Interviewer: The target is a DUF5606 domain-containing protein from Bacteroidia: MLKTILSISGKPGLYKLISQGKNMLIVESISADKKRFPAYGNEKIISLADIAMYTNDAEVPLCNVLDSMKTKENAAVATIDPKKATSEQLREYMAEVLPDFDRDRVHIADIKKLISWYNLLISNGITEFKAETEAEKEEVVAE

The starting antibody Fv, with heavy (HC) and light (LC) chains each numbered sequentially, is: VH: QVQLQESGPGLVKPSETLSLTCTVSGFSISYSTLHWVRQAPGKGLEWLGVIMLLGLTNYNTPFTSRLTISVDTSKNQFSLKLSSVTAADTAVYYCARAKAQVIRHWGQGTLVTVSS VL: EIVLTQSPDFQSVTPKEKVTITCRASQSVGNELHWYQQKPDQSPKLLIKHASVLSSGIPSRFSGSGSGTDFTLTINSLEAEDAATYYCQQNYSASLTFGQGTKLEIK

Designer: All structures and binding effects here are computed predictions, not laboratory measurements.

Interviewer: What happens with HC Y31I/L53Q?

Designer: The modelled interface deteriorates. HC Ile31 keeps target Lys3 but trades Thr4 for Ala135, Glu136 and Glu139, while HC Gln53 gives up leucine's packing on target Leu25. A polar amide may suit that greasy spot poorly, though the two changes cannot be judged separately.

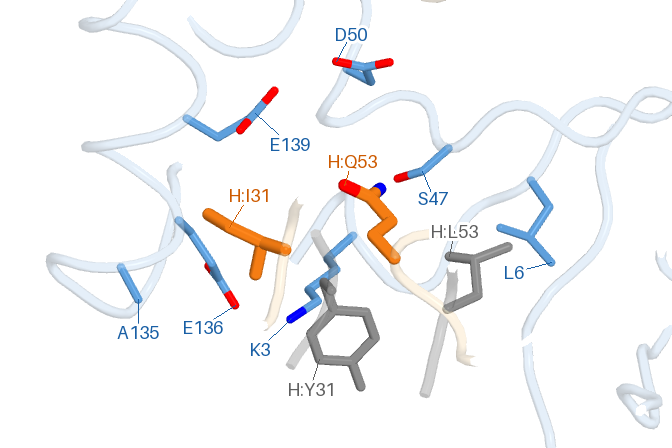
HC Y31I/L53Q near target Lys3, Ser47 and Glu139, with old side chains gray, new ones orange and target residues blue. In every panel, a dashed line is a polar contact in that particular model; the description keeps to bonds found in a majority of the models.

Interviewer: And LC V53A?

Designer: It is predicted to improve binding and becomes the incumbent, the design to build on. In CDR-L2, alanine keeps valine's contact with target Tyr54 and adds Arg105, perhaps because a smaller side chain lets the loop settle closer. HC Gln101 also gains a hydrogen bond to target Asp50.

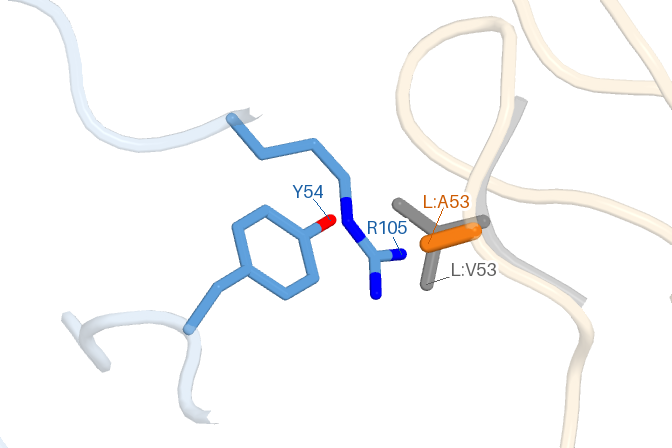
LC V53A with target Tyr54 and Arg105.

Interviewer: What does HC N58E do?

Designer: The modelled interface deteriorates sharply. In CDR-H2, asparagine hydrogen-bonds to the backbone of target Gly41; glutamate bonds to that of Asn42 instead, and LC His50 loses its bond to target Tyr54. Glutamate cannot donate a hydrogen bond as the amide can, which may force the rearrangement.

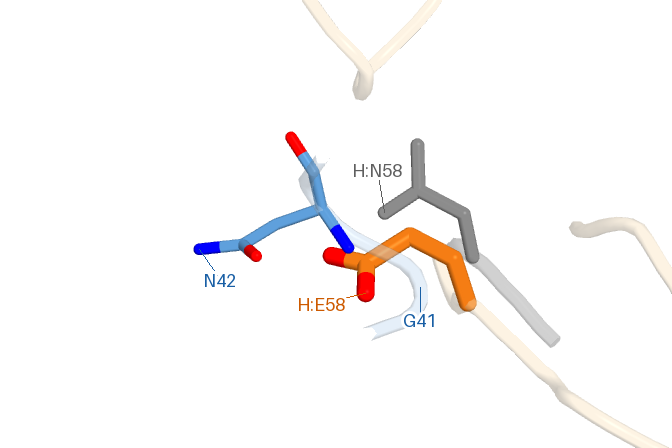
HC N58E beside target Gly41 and Asn42.

Interviewer: How about HC L53I/LC Y92Q?

Designer: This mutant is predicted to impair binding. HC residue 53 moves from target Leu6 to Leu17, while LC residue 92 only grazes target Lys44 either way. Isoleucine's branching may fit less well, but neither change is isolated.

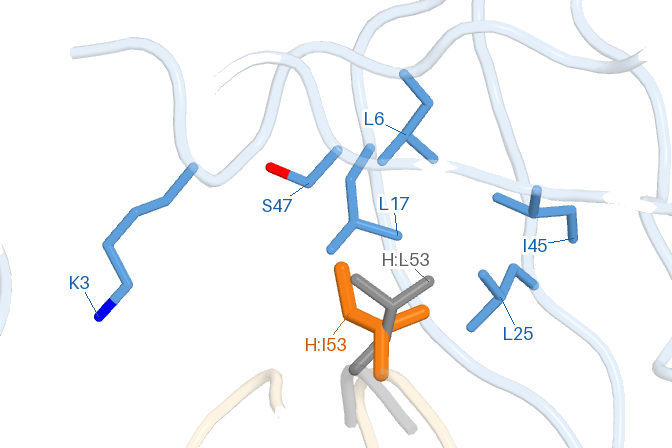
HC L53I among target Leu6, Leu17 and Leu25.

Interviewer: What about LC S52R?

Designer: Predicted binding is essentially unchanged, so the incumbent stays. Serine hardly reaches target Arg105, whereas the longer arginine hydrogen-bonds to the backbone of Asp104. HC Gln101 swaps its bond to target Asp50 for one to the Ile45 backbone, suggesting that the Asp50 bond is replaceable.

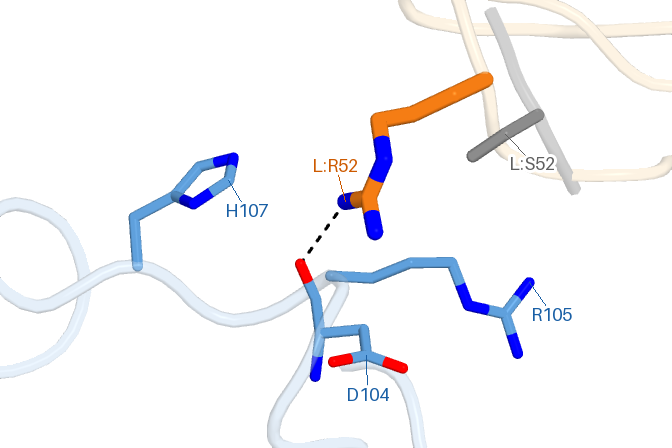
LC S52R with target Asp104, Arg105 and His107.

Interviewer: And HC R104K?

Designer: The modelled interface deteriorates. This CDR-H3 arginine just brushes target Glu143, and lysine finds no lasting partner. The charge is the same, so reach may matter, but such a faint contact explains little.

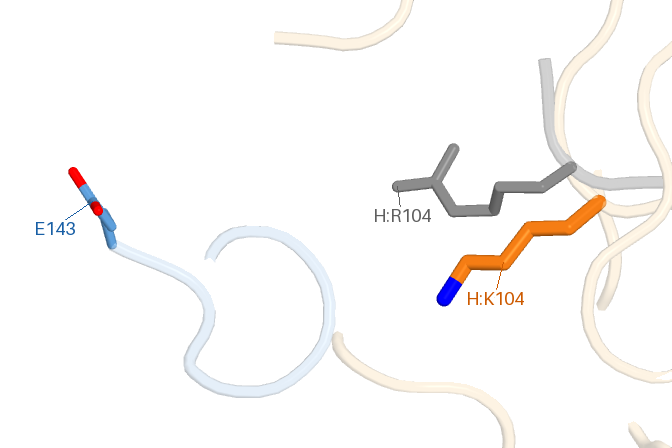
HC R104K with target Glu143.

Interviewer: How does HC K99N fare?

Designer: It is predicted to impair binding. Lysine lies against target Glu143 and forms a salt bridge with it; neutral asparagine hydrogen-bonds to Glu59 instead. The antibody shifts, and HC Arg97 switches its salt bridge from target Glu139 to Asp50. The positive charge probably helps hold CDR-H3 against the target's acidic tail.

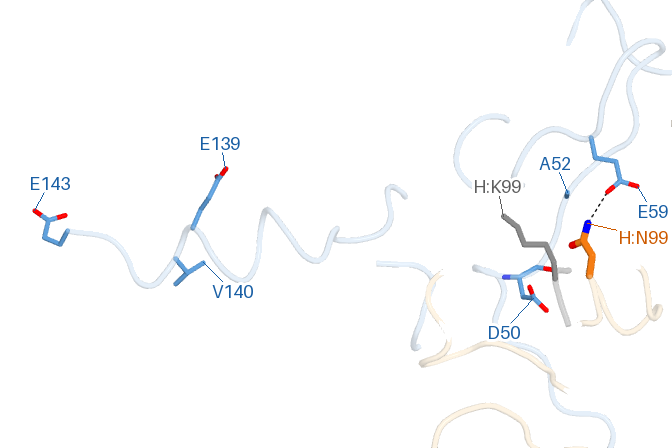
HC K99N among target Glu59, Glu139 and Glu143.

Interviewer: What comes of HC A100S?

Designer: The modelled interface deteriorates. Alanine makes only glancing contact with target Asp50, while serine hydrogen-bonds to it through both backbone and side chain. However, HC Lys99 loses its packing on target Glu143, and HC Gln101 its bond to Asp50. The new bonds may not repay the cost of stripping water from a hydroxyl.

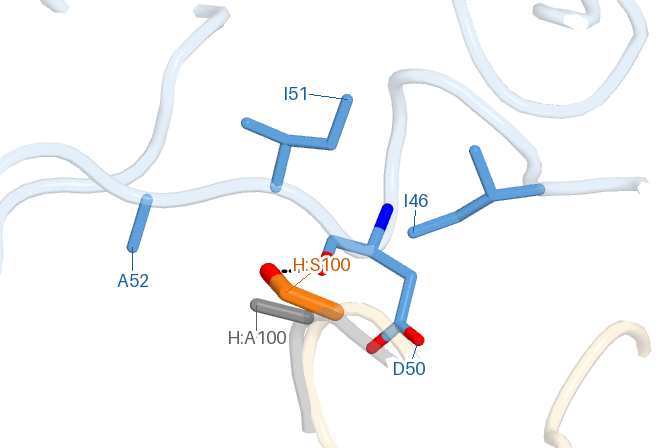
HC A100S near target Asp50, Ile51 and Ala52, with the old binder overlaid on the new pose.

Interviewer: And LC K49N/H50L?

Designer: Together they are predicted to impair binding. LC framework position 49 exchanges a salt bridge with target Glu59 for a hydrogen bond to Tyr54, and LC Leu50 cannot make histidine's bond to that tyrosine. HC Arg104 picks up target Glu59, apparently without making up the difference.

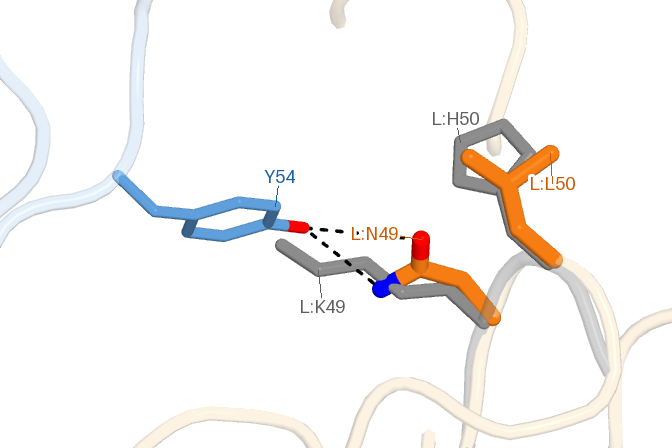
LC K49N/H50L near target Tyr54, with the old binder overlaid on the new pose.

Interviewer: What about HC K99S/LC A53T?

Designer: The modelled interface deteriorates. HC Ser99 lacks the salt bridge to target Glu143, while LC Thr53 leaves target Tyr54, keeps Arg105 and hydrogen-bonds to His107. The antibody repositions, and LC Lys49 loses target Glu59. Either change could be responsible.

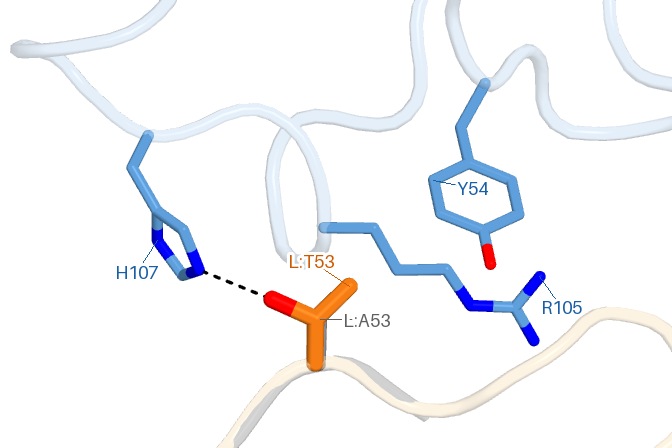
LC A53T near target Tyr54, Arg105 and His107, with the old binder overlaid on the new pose.

Interviewer: What does LC H50V do?

Designer: It is predicted to impair binding. Histidine's hydrogen bond to target Tyr54 disappears, and the short, nonpolar valine makes no stable contact. As a lone change, this is clearer evidence that the histidine contributes.

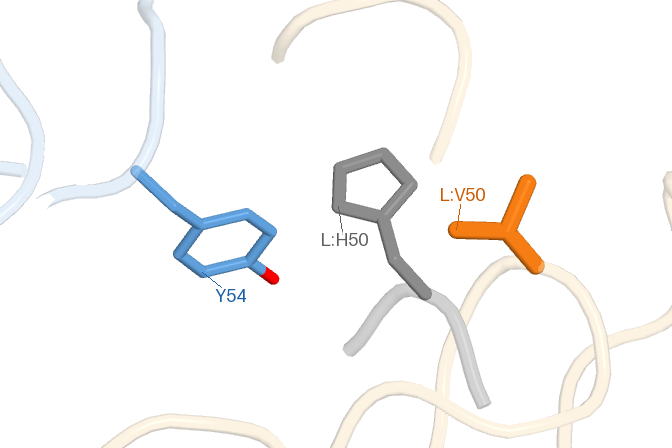
LC H50V with target Tyr54.

Interviewer: And LC A53I?

Designer: The modelled interface deteriorates. Isoleucine touches target Tyr54 and Arg105 just as alanine does, so its partners do not explain the result. Since valine also trails alanine, the spot probably has little room for a branched side chain.

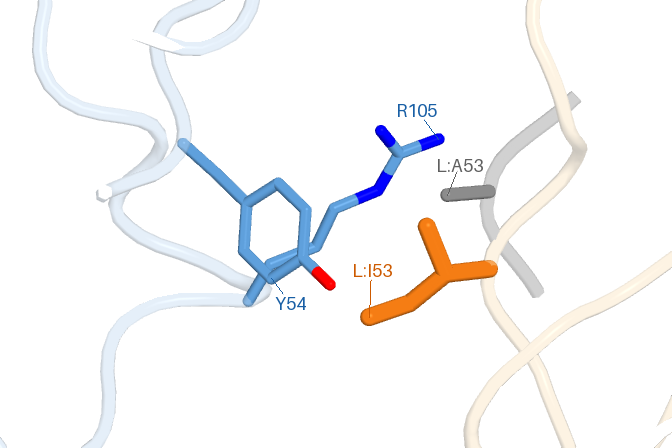
LC A53I beside target Tyr54 and Arg105.

Interviewer: How does HC K99V fare?

Designer: This change is predicted to impair binding. Valine loses the packing and salt bridge with target Glu143 and merely skims Asp50. Every uncharged replacement here belongs to a poorer mutant, suggesting a need for lysine's charge, length or both.

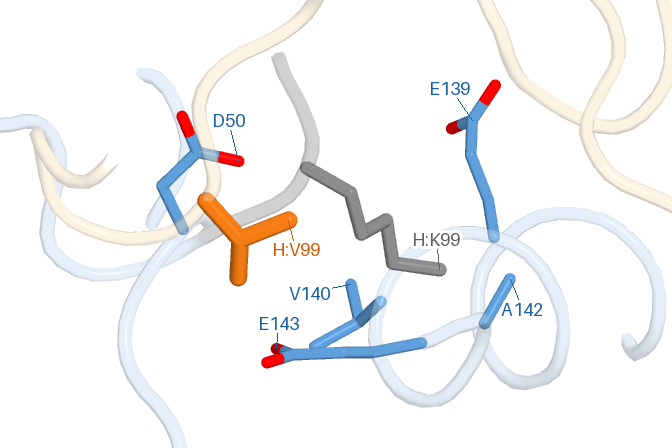
HC K99V among target Asp50, Glu139 and Glu143.

Interviewer: What happens with HC Y31F/LC N91S?

Designer: The modelled interface improves, and both changes join LC V53A in the incumbent. In CDR-H1, Phe31 keeps target Lys3 and adds Leu17, a nonpolar neighbour that plausibly suits a ring without a hydroxyl. LC Ser91 retains the hydrogen bond from its backbone to target Lys44, and the LC Ser52 backbone gains one to target Arg105. Neither change can take sole credit.

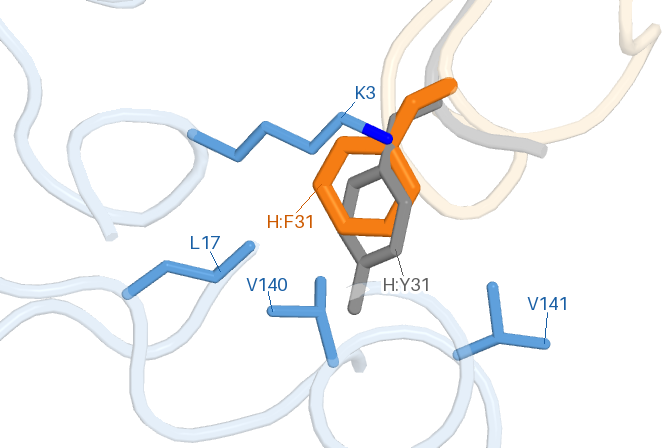
HC Y31F with target Lys3, Leu17, Val140 and Val141.

Interviewer: And HC A100Y?

Designer: It is predicted to improve binding and is carried forward. Tyrosine preserves the backbone hydrogen bond that alanine makes to target Asp50 in the incumbent, and it also rests against Asp50, Ile51 and Ala52. The ring likely covers surface that alanine and serine cannot reach. Elsewhere, HC Arg104 gains a salt bridge to target Glu59, and LC Lys49 settles against target Tyr54.

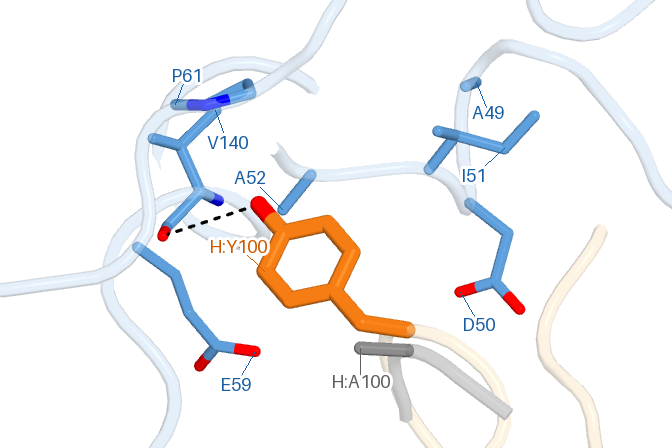
HC A100Y beside target Asp50, Ile51 and Ala52.

Interviewer: What about HC Y100W?

Designer: The modelled interface holds about level, so the incumbent keeps tyrosine. Tryptophan makes the same contacts and extends to target Pro61 without clear benefit, suggesting that tyrosine already covers the useful surface.

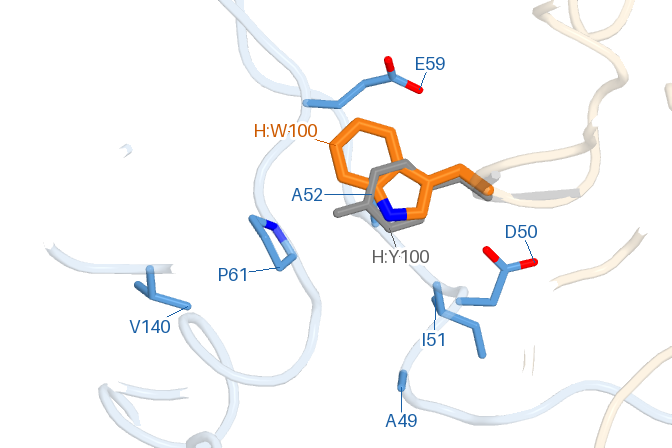
HC Y100W with target Asp50, Ile51, Ala52 and Pro61.

Interviewer: Which design comes out best overall?

Designer: The one carrying HC Y31F/A100Y and LC V53A/N91S. Its modelled interface improves greatly on the start and is predicted with confidence: VH: QVQLQESGPGLVKPSETLSLTCTVSGFSISFSTLHWVRQAPGKGLEWLGVIMLLGLTNYNTPFTSRLTISVDTSKNQFSLKLSSVTAADTAVYYCARAKYQVIRHWGQGTLVTVSS VL: EIVLTQSPDFQSVTPKEKVTITCRASQSVGNELHWYQQKPDQSPKLLIKHASALSSGIPSRFSGSGSGTDFTLTINSLEAEDAATYYCQQSYSASLTFGQGTKLEIK

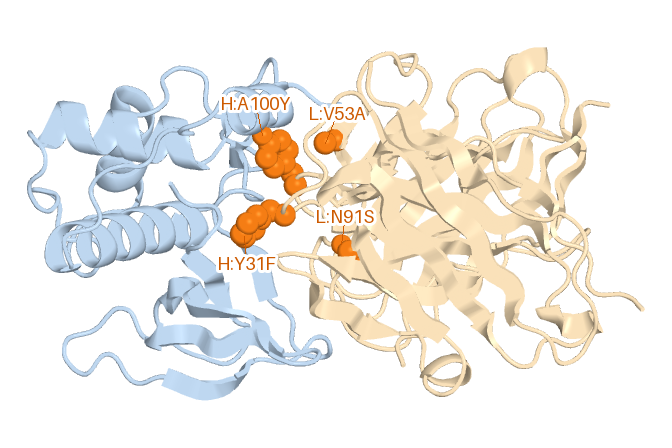
The final complex, with the target pale blue, the binder pale orange and side chains that differ from the start as orange spheres.

Interviewer: So what does this target want from a binder?

Designer: The predictions favor an aromatic ring at HC 100, over target Asp50 to Ala52, supported by long, positive side chains. In the final model, HC Lys99 pairs with target Glu139, while HC Arg104 and LC Lys49 pair with target Glu59 and Glu143. Around target Tyr54, they favor a hydrogen-bonding histidine at LC 50 and a small alanine at LC 53.

In CDR-H2, leucines at HC 53, 54 and 56 cover a patch including target Leu6, Leu17 and Leu25, HC Thr57 bonds to target Asn23, and HC Asn58 sits against target Gly41. HC Phe31 and LC Ser91 are favored as a pair.

The predictions argue most strongly against glutamate at HC 58, and also against uncharged residues at HC 99, serine at HC 100, lysine at HC 104, aliphatic residues at LC 50 and branched ones at LC 53.